# Shaping a nanobody against a CBS domain protein

Our target was a CBS domain-containing protein from the bacterial family Chromatiaceae. Its site combined loops rich in acidic side chains, a small hydrophobic patch, and a helix bearing both kinds of charge.

Target sequence: MDVGAVPDILNLTQRSHPMQTVAQVLQHKGNEVWTIDPDASVLDAIGEMARKDSGALVVVEGPRVLGMISERQYARGVALMGRSSRDTRVRDIMRADGPSVTPGTDVITCMQLITEHRTRHLPVMSDKELVGLVSIGDLVAAIIVDQQHTIEQLQSFIAIATG

Starting nanobody: QVQLQESGGGLVQAGGSLKLSCTASGLISSIHRMGWFRQIARKKREFVASIKIDDGRTNYLDSVKGRFIISRDDAKNTLYLQMNSLKPEDTAVYYCAAGENPAASIINPEDYYWGQGTQVTVSS

This is the structural model for those sequences.
């Protein structure tokens, strides 16, 4: 019996299932992007997050993306500082220096950016235009689907090799 | 609850001017922001200009800044867009929009009332 016939499992996962991109994630989840004006109150921002069931909003002024606001910015910029959410503006606490990605960015790179920058959302930009938003949940779901496809391919290979 | 009616579109030569009007009716006391968008066939609507009702603050698409002027007549509930130095690239259907939600940005079209649109055609 030839003991060298079993493929390297690491190579199988890399060769048999190409890494998903942000474009593919958006195709499944949709391209909806929840946004807010920088001069809106933080209270309005929290209300909008609740209505859209989203932990973050992209801050947009006219055609320009200025940054992001999340529950983290509220906690740090309003609650801990003793400010009023009614009287604080989104531009005063938003994160303006956060990372963004393109439709061609792969999911693993997105997870690295999320970890490195301690963020849970990544705006998706194409030619300076906001085209989507991906969350850590969206990325995890995409990774789980990829792993399930890899498991199914390995199970099929094993069945063929032993049958 | 808000109805918007655009007028003033038409055919104009490059370098010419055109003034669009948008009259708002219905439950207009709740409007926080008004603006103009435009749409070239088979593309998404593009922001052109906006004005906040409370403070008159304006915002413009970079490519029209200095050429287009948004203004409002409160007594007539009418929004205007003065378009000067028109270029063939400005050819589009122009839509008036009105938003009630002070949190809404100009990118989320579902947060706005929309007019029927008026065609602007700029010949070279």

Every structure and every shift in binding here came from computation, not measurement. Residues are numbered sequentially along each chain, not by an antibody scheme. All mutations were in the nanobody, and each mutant was compared with the baseline, the best design up to that point.

## Asp105 and Val107

We began in CDR3, where aspartate in place of Ser105 and valine in place of Ile107 were predicted to weaken binding. The serine had hydrogen-bonded to target Thr35, and both original residues had rested against target Val60. The mutant could not be placed reliably, but an added negative charge may have suited this acidic neighbourhood poorly.

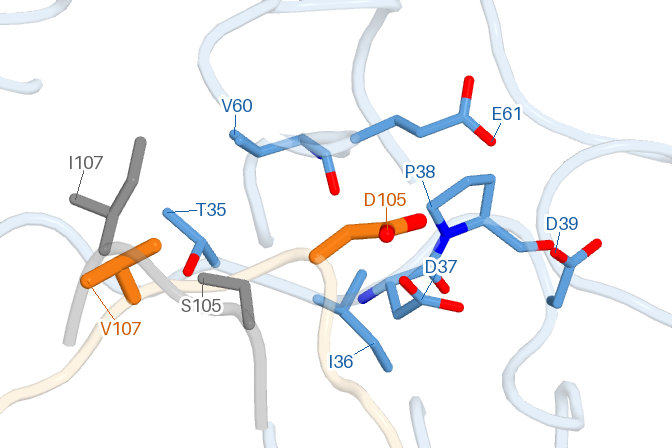
Aspartate in place of Ser105 and valine in place of Ile107 are overlaid on the earlier pose, with old side chains gray, new ones orange, and target residues including Thr35 and Val60 blue. The close-ups each come from a single predicted structure, whose polar contacts are dashed; some don't hold up in repeat predictions, and the text doesn't count them.

## Glu52, His57 and Asn106

Glutamate in place of Lys52, histidine in place of Arg57 and asparagine in place of Ile106 were predicted to diminish binding sharply. In CDR2, Lys52 had formed salt bridges with target Asp37 and Asp39, and Arg57 with Asp39, while Ile106 only grazed the target. No dependable pose emerged, plausibly because those aspartates lost positive partners.

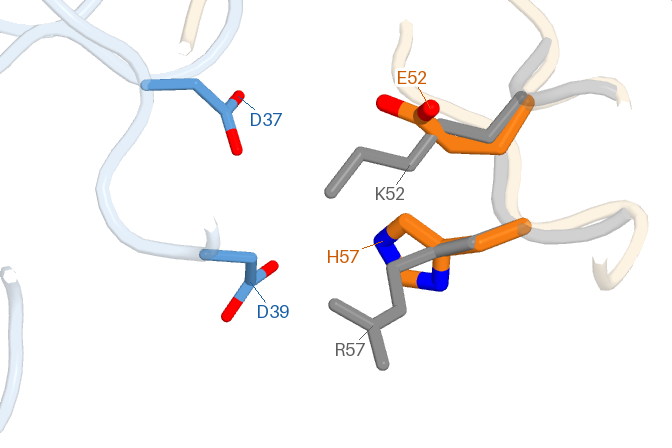
Glutamate in place of Lys52 and histidine in place of Arg57 are overlaid on the earlier pose beside target Asp37 and Asp39.

## Asn33 and Val107

With asparagine in place of Arg33 and valine in place of Ile107, predicted binding weakened. Arg33 in CDR1 had paired with target Asp37, a salt bridge that neutral asparagine cannot make, and valine offered less reach toward target Val60. The pose was uncertain, and either change could have mattered.

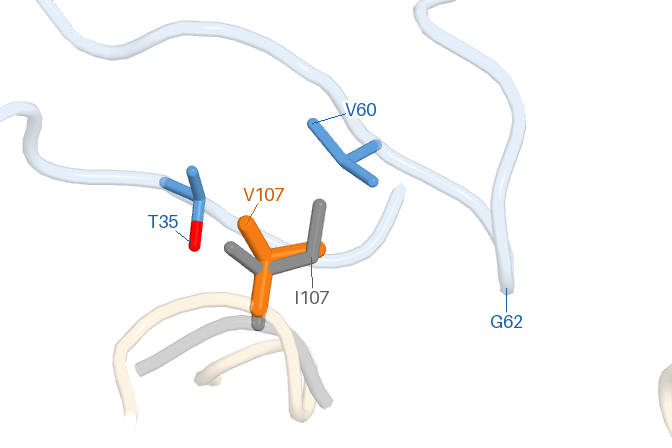
Valine in place of Ile107 appears with target Thr35, Val60 and Gly62.

## Leu105 and Leu107

Leucine in place of both Ser105 and Ile107 was predicted to weaken binding greatly. No convincing complex resulted. Leucine lacks the hydroxyl that had bonded to target Thr35, and its shape may have fitted poorly against target Val60.

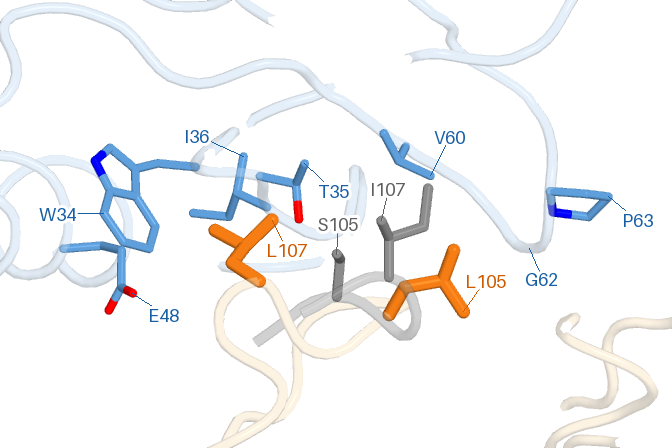
Leucines in place of Ser105 and Ile107 are overlaid on the earlier pose near target Thr35 and Val60.

## Ser57 and Phe105

Next came serine in place of Arg57 and phenylalanine in place of Ser105, which were predicted to diminish binding severely. They removed a charge paired with target Asp39 and a hydroxyl bonded to target Thr35. Where the new ring would sit remained unresolved.

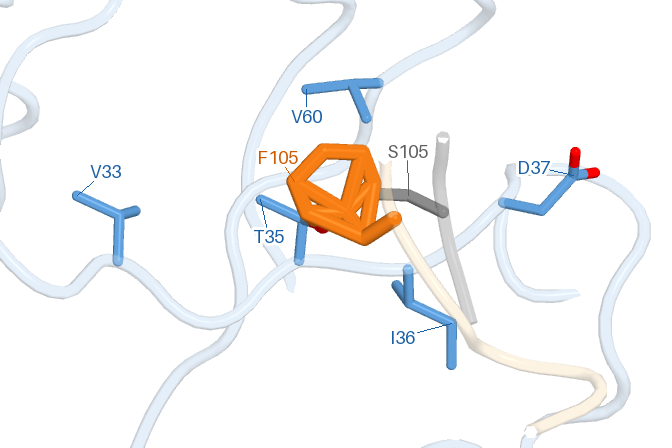
Phenylalanine in place of Ser105 is shown with target Thr35, Ile36 and Val60.

## Tyr32 and Thr105

Tyrosine in place of His32 and threonine in place of Ser105 were predicted to strengthen binding. His32 in CDR1 had made no lasting contact, whereas tyrosine lay against target Asp37 and hydrogen-bonded to it. Threonine, with its hydroxyl and extra methyl group, kept serine's contacts and added packing against target Thr35.

Nearby, the nanobody's Pro102 gained a backbone-to-backbone hydrogen bond with target Asp37, although its Phe47 and Asn59 lost their packing. Either mutation could have supplied the benefit, and both entered the baseline.

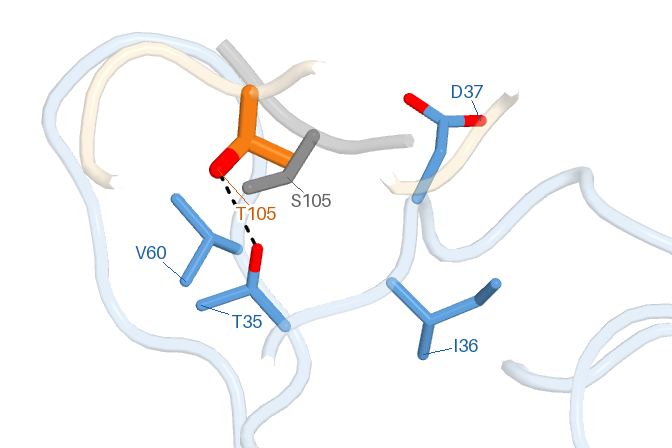
Threonine in place of Ser105 appears among target Thr35, Ile36, Asp37 and Val60.

## Arg52, Val101 and Leu102

Predicted binding diminished steeply with arginine in place of Lys52, valine in place of Asn101 and leucine in place of Pro102. Lys52 had bridged target Asp37 and Asp39, Asn101 had made little contact, and Pro102 had nestled against target Ile36, Ala40 and Asp44. Losing proline's rigidity may have unsettled CDR3, but there was no trustworthy pose to check.

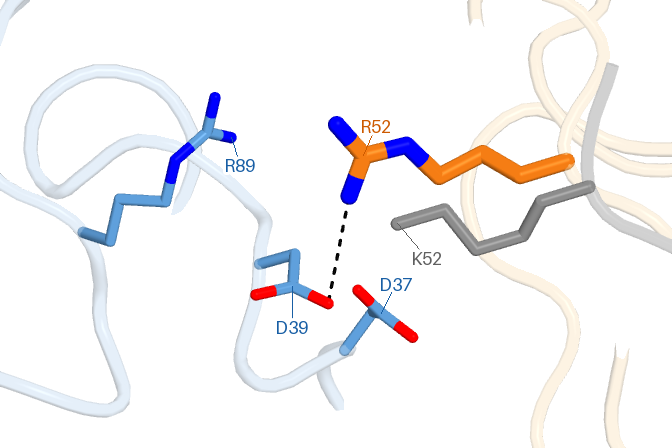
Arginine in place of the nanobody's Lys52 is drawn with target Asp37, Asp39 and Arg89.

## Leu103 and Tyr107

Leucine in place of Ala103 and tyrosine in place of Ile107 were predicted to boost binding. Tyrosine preserved isoleucine's packing against target Thr35, Val60 and Leu130 and added a hydrogen bond to the backbone of target Pro63. A ring with a polar tip seemed well matched to this patch.

Leucine kept contact with target Glu48 and reached Ile36, although alanine's backbone bond to Thr35 disappeared, as did the bridge from nanobody Lys52 to target Asp37. Both mutations were carried forward.

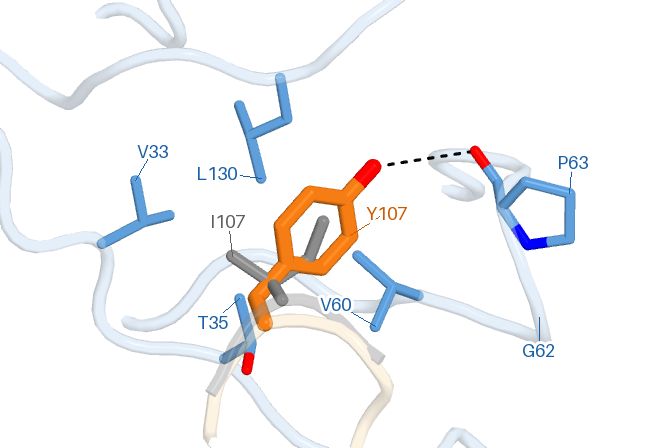
Tyrosine in place of Ile107 is shown with target Thr35, Val60, Pro63 and Leu130.

## Lys57 and Leu107

Lysine in place of Arg57, together with leucine in place of Tyr107, was predicted to weaken binding markedly. Lysine retained the charge that had paired with target Asp39 and Glu61, but leucine could not hydrogen-bond to target Pro63. That made leucine the likelier cause, though the mutant had no reliable pose.

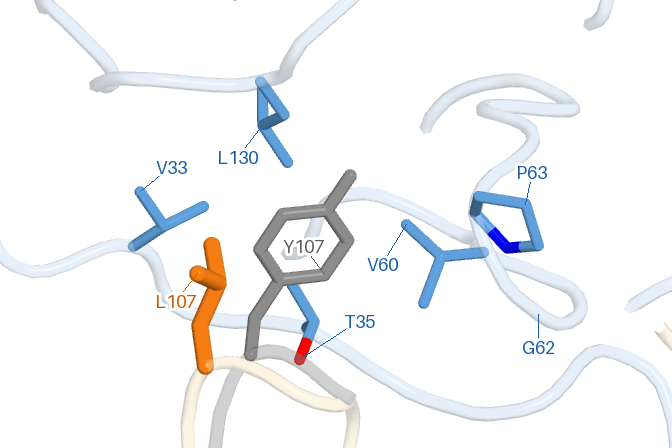
Leucine in place of Tyr107 is overlaid on the earlier pose near target Val60, Pro63 and Leu130.

## Lys33 and Arg107

Lysine in place of Arg33 and arginine in place of Tyr107 were predicted to diminish binding greatly. The pose was unresolved. Lysine could in principle still pair with target Asp37, whereas arginine brought a charge to where the ring had covered target Val60 and Leu130, probably a poor exchange.

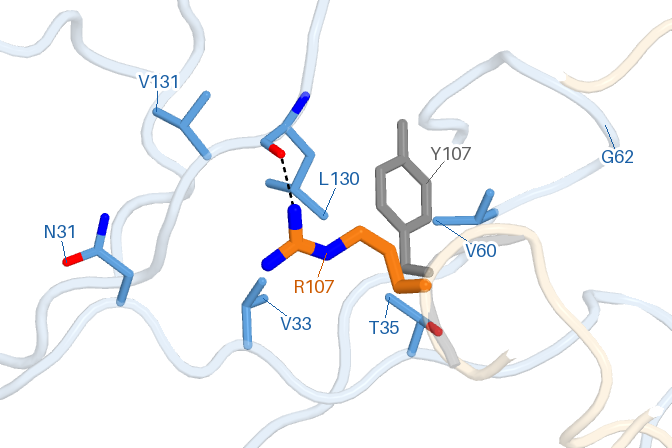
Arginine in place of Tyr107 appears with target Thr35, Val60 and Leu130.

## His105 and His108

With histidine in place of both Thr105 and Asn108, predicted binding weakened drastically. Both original side chains had hydrogen-bonded to target Thr35. Histidine can form such bonds too, but its ring was perhaps too bulky here, and no clear placement emerged.

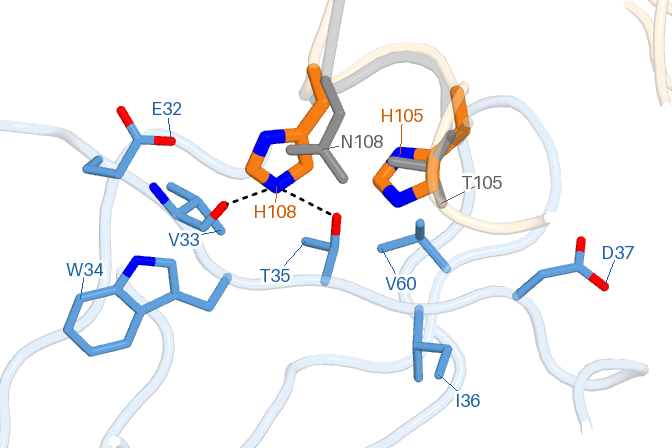
Histidines in place of Thr105 and Asn108 are drawn with target Val33, Thr35 and Val60.

## Lys57, Arg101 and Gly103

Lysine in place of Arg57, arginine in place of Asn101 and glycine in place of Leu103 were predicted to strengthen binding. Asn101 had lacked a steady partner, but arginine formed a salt bridge with target Glu48 and leaned on target Arg51, despite the like charges of that residue and target Lys52.

Glycine gave up most of leucine's packing, perhaps making room for the arginine. Lys57 kept the bridges to target Asp39 and Glu61, and nanobody Lys52 regained target Asp37. All three mutations joined the baseline, their separate contributions unknown.

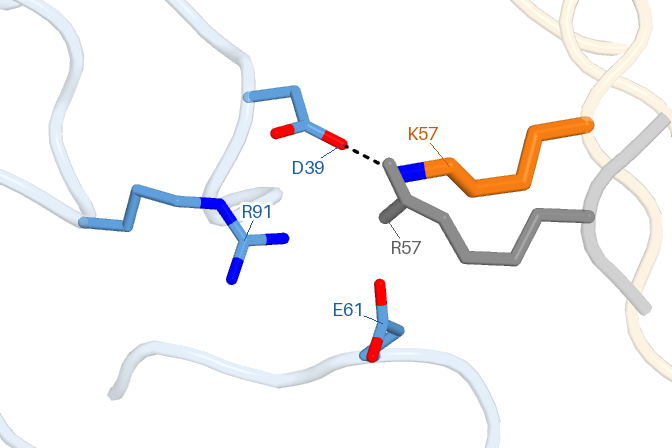
Lysine in place of Arg57 is shown with target Asp39, Glu61 and Arg91.

## Thr59 and Arg103

Threonine in place of Asn59 and arginine in place of Gly103 were predicted to diminish binding sharply. Position 59 in CDR2 shifted its contact from target Gly62 to Glu61. Arg103 paired with target Glu48, but Arg101 lost that same bridge, and the new charge sat near target Arg51. The two nanobody arginines apparently competed for one partner.

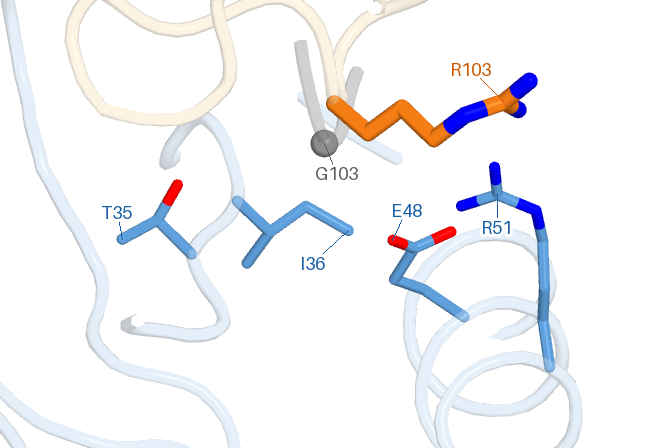
Arginine in place of Gly103 appears with target Glu48 and Arg51.

## Arg103, Leu107 and Tyr108

Arginine in place of Gly103, leucine in place of Tyr107 and tyrosine in place of Asn108 were predicted to weaken binding severely. Glycine had scarcely touched the target, but Tyr107 had hydrogen-bonded to target Pro63, and Asn108 to target Val33 and Thr35. Without a credible pose, disruption of those bonds remained only a likely explanation.

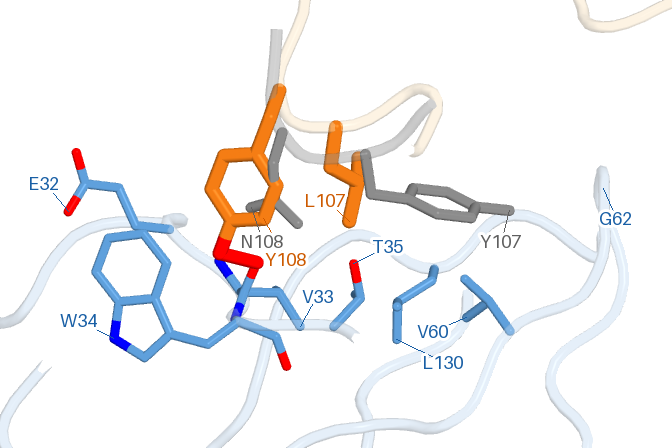
Leucine in place of Tyr107 and tyrosine in place of Asn108 are drawn with target Val33, Thr35, Val60 and Leu130.

## Asp101 and Gln108

Predicted binding diminished greatly with aspartate in place of Arg101 and glutamine in place of Asn108. Aspartate paired with target Arg51 but faced a like charge in target Glu48, arginine's former partner. Glutamine still bonded to target Thr35 and packed against Val33 and Trp34, while losing the bond to Val33's backbone. The charge reversal may have outweighed the new contacts, though it was not tested alone.

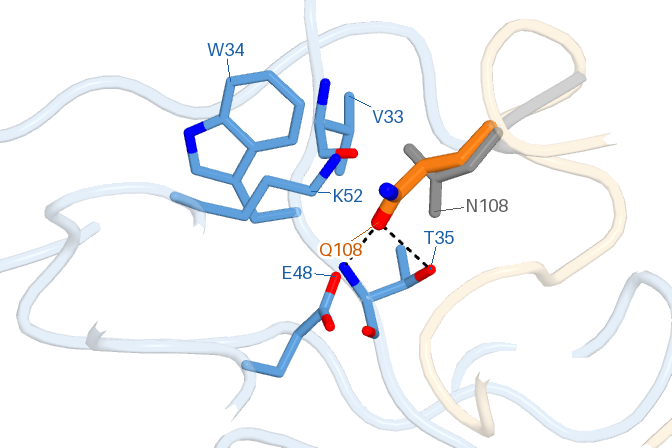
Glutamine in place of Asn108 is shown with target Val33, Trp34 and Thr35.

## His57 and Phe103

Histidine in place of Lys57 and phenylalanine in place of Gly103 were predicted to weaken binding substantially. Histidine, largely neutral, merely brushed target Glu61, where lysine had bridged both it and Asp39. Phenylalanine settled against target Glu48, and Arg101 again lost its salt bridge, suggesting that bulk at 103 interfered with that pairing.

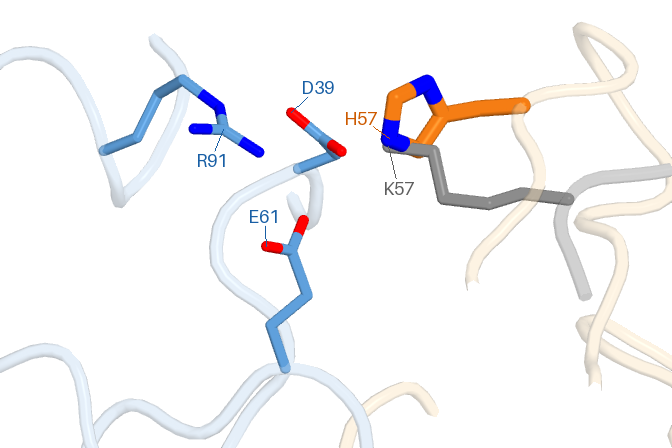
Histidine in place of Lys57 appears with target Asp39, Glu61 and Arg91.

## Arg54 and Pro106

Arginine in place of Asp54 and proline in place of Ile106 were predicted to boost binding, and both were kept. The contacts did not explain why. Position 54 in CDR2 had no steady partner before or after, and proline touched target Gly62 where isoleucine had also reached Pro63. A stiffer CDR3 or a more positive CDR2 might have helped.

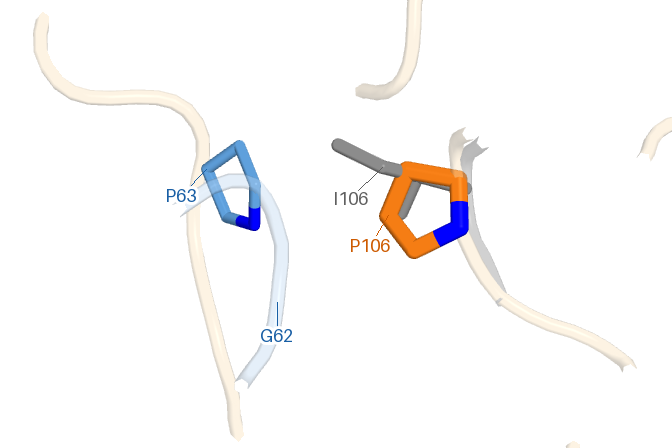
Proline in place of Ile106 is drawn with target Gly62 and Pro63.

## Phe29, Leu107 and Asn112

Phenylalanine in place of Ser29, leucine in place of Tyr107 and asparagine in place of Tyr112 were predicted to diminish binding steeply. Positions 29 and 112 made no persistent target contact in either form. Leucine still met target Val60 and Leu130 but lost both the packing and the hydrogen bond at Pro63, while nanobody Asn108 lost its bond to target Val33. This again pointed to the value of Tyr107 without isolating it.

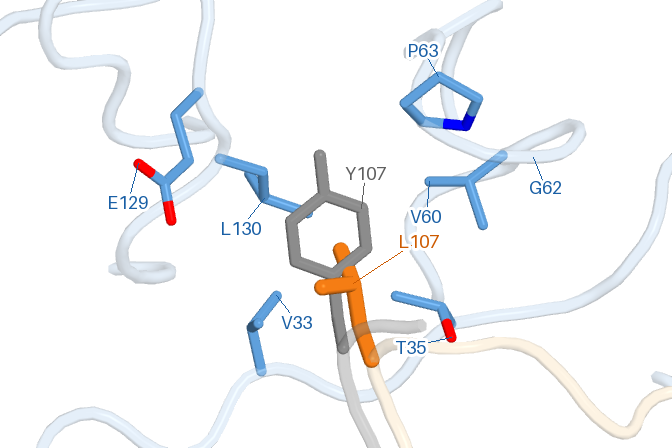
Leucine in place of Tyr107 is shown with target Val60, Pro63 and Leu130.

## The overall best design

The best design was the baseline carrying Tyr32, Arg54, Lys57, Arg101, Gly103, Thr105, Pro106 and Tyr107. Together, these mutations were predicted to strengthen binding greatly over the start.

Final nanobody: QVQLQESGGGLVQAGGSLKLSCTASGLISSIYRMGWFRQIARKKREFVASIKIRDGKTNYLDSVKGRFIISRDDAKNTLYLQMNSLKPEDTAVYYCAAGERPGATPYNPEDYYWGQGTQVTVSS

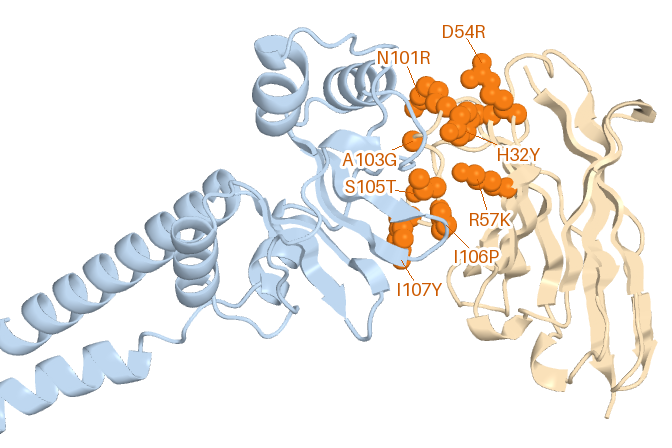
The whole final complex shows the target in pale blue and the nanobody in pale orange, with side chains that differ from the start as orange spheres.

So what did this target want? Around its Asp37 and Asp39, the predictions favored positive side chains at nanobody positions 33, 52 and 57, with a hydrogen-bonding tyrosine at 32. In CDR3, they favored compact polar residues, Thr105 and Asn108, at target Thr35, and Pro102 lying against the target's loop. They also favored Tyr107, which covered target Val60 and Leu130 while bonding to the backbone of Pro63, and Arg101 reaching target Glu48 with glycine at 103.

The predictions disfavored removing those positive charges, placing bulky or acidic residues at 105, enlarging 108, using valine, leucine or arginine at 107, and crowding 103 once Arg101 was present. Because every mutant combined mutations, these preferences were patterns across designs, and no single residue's effect was established.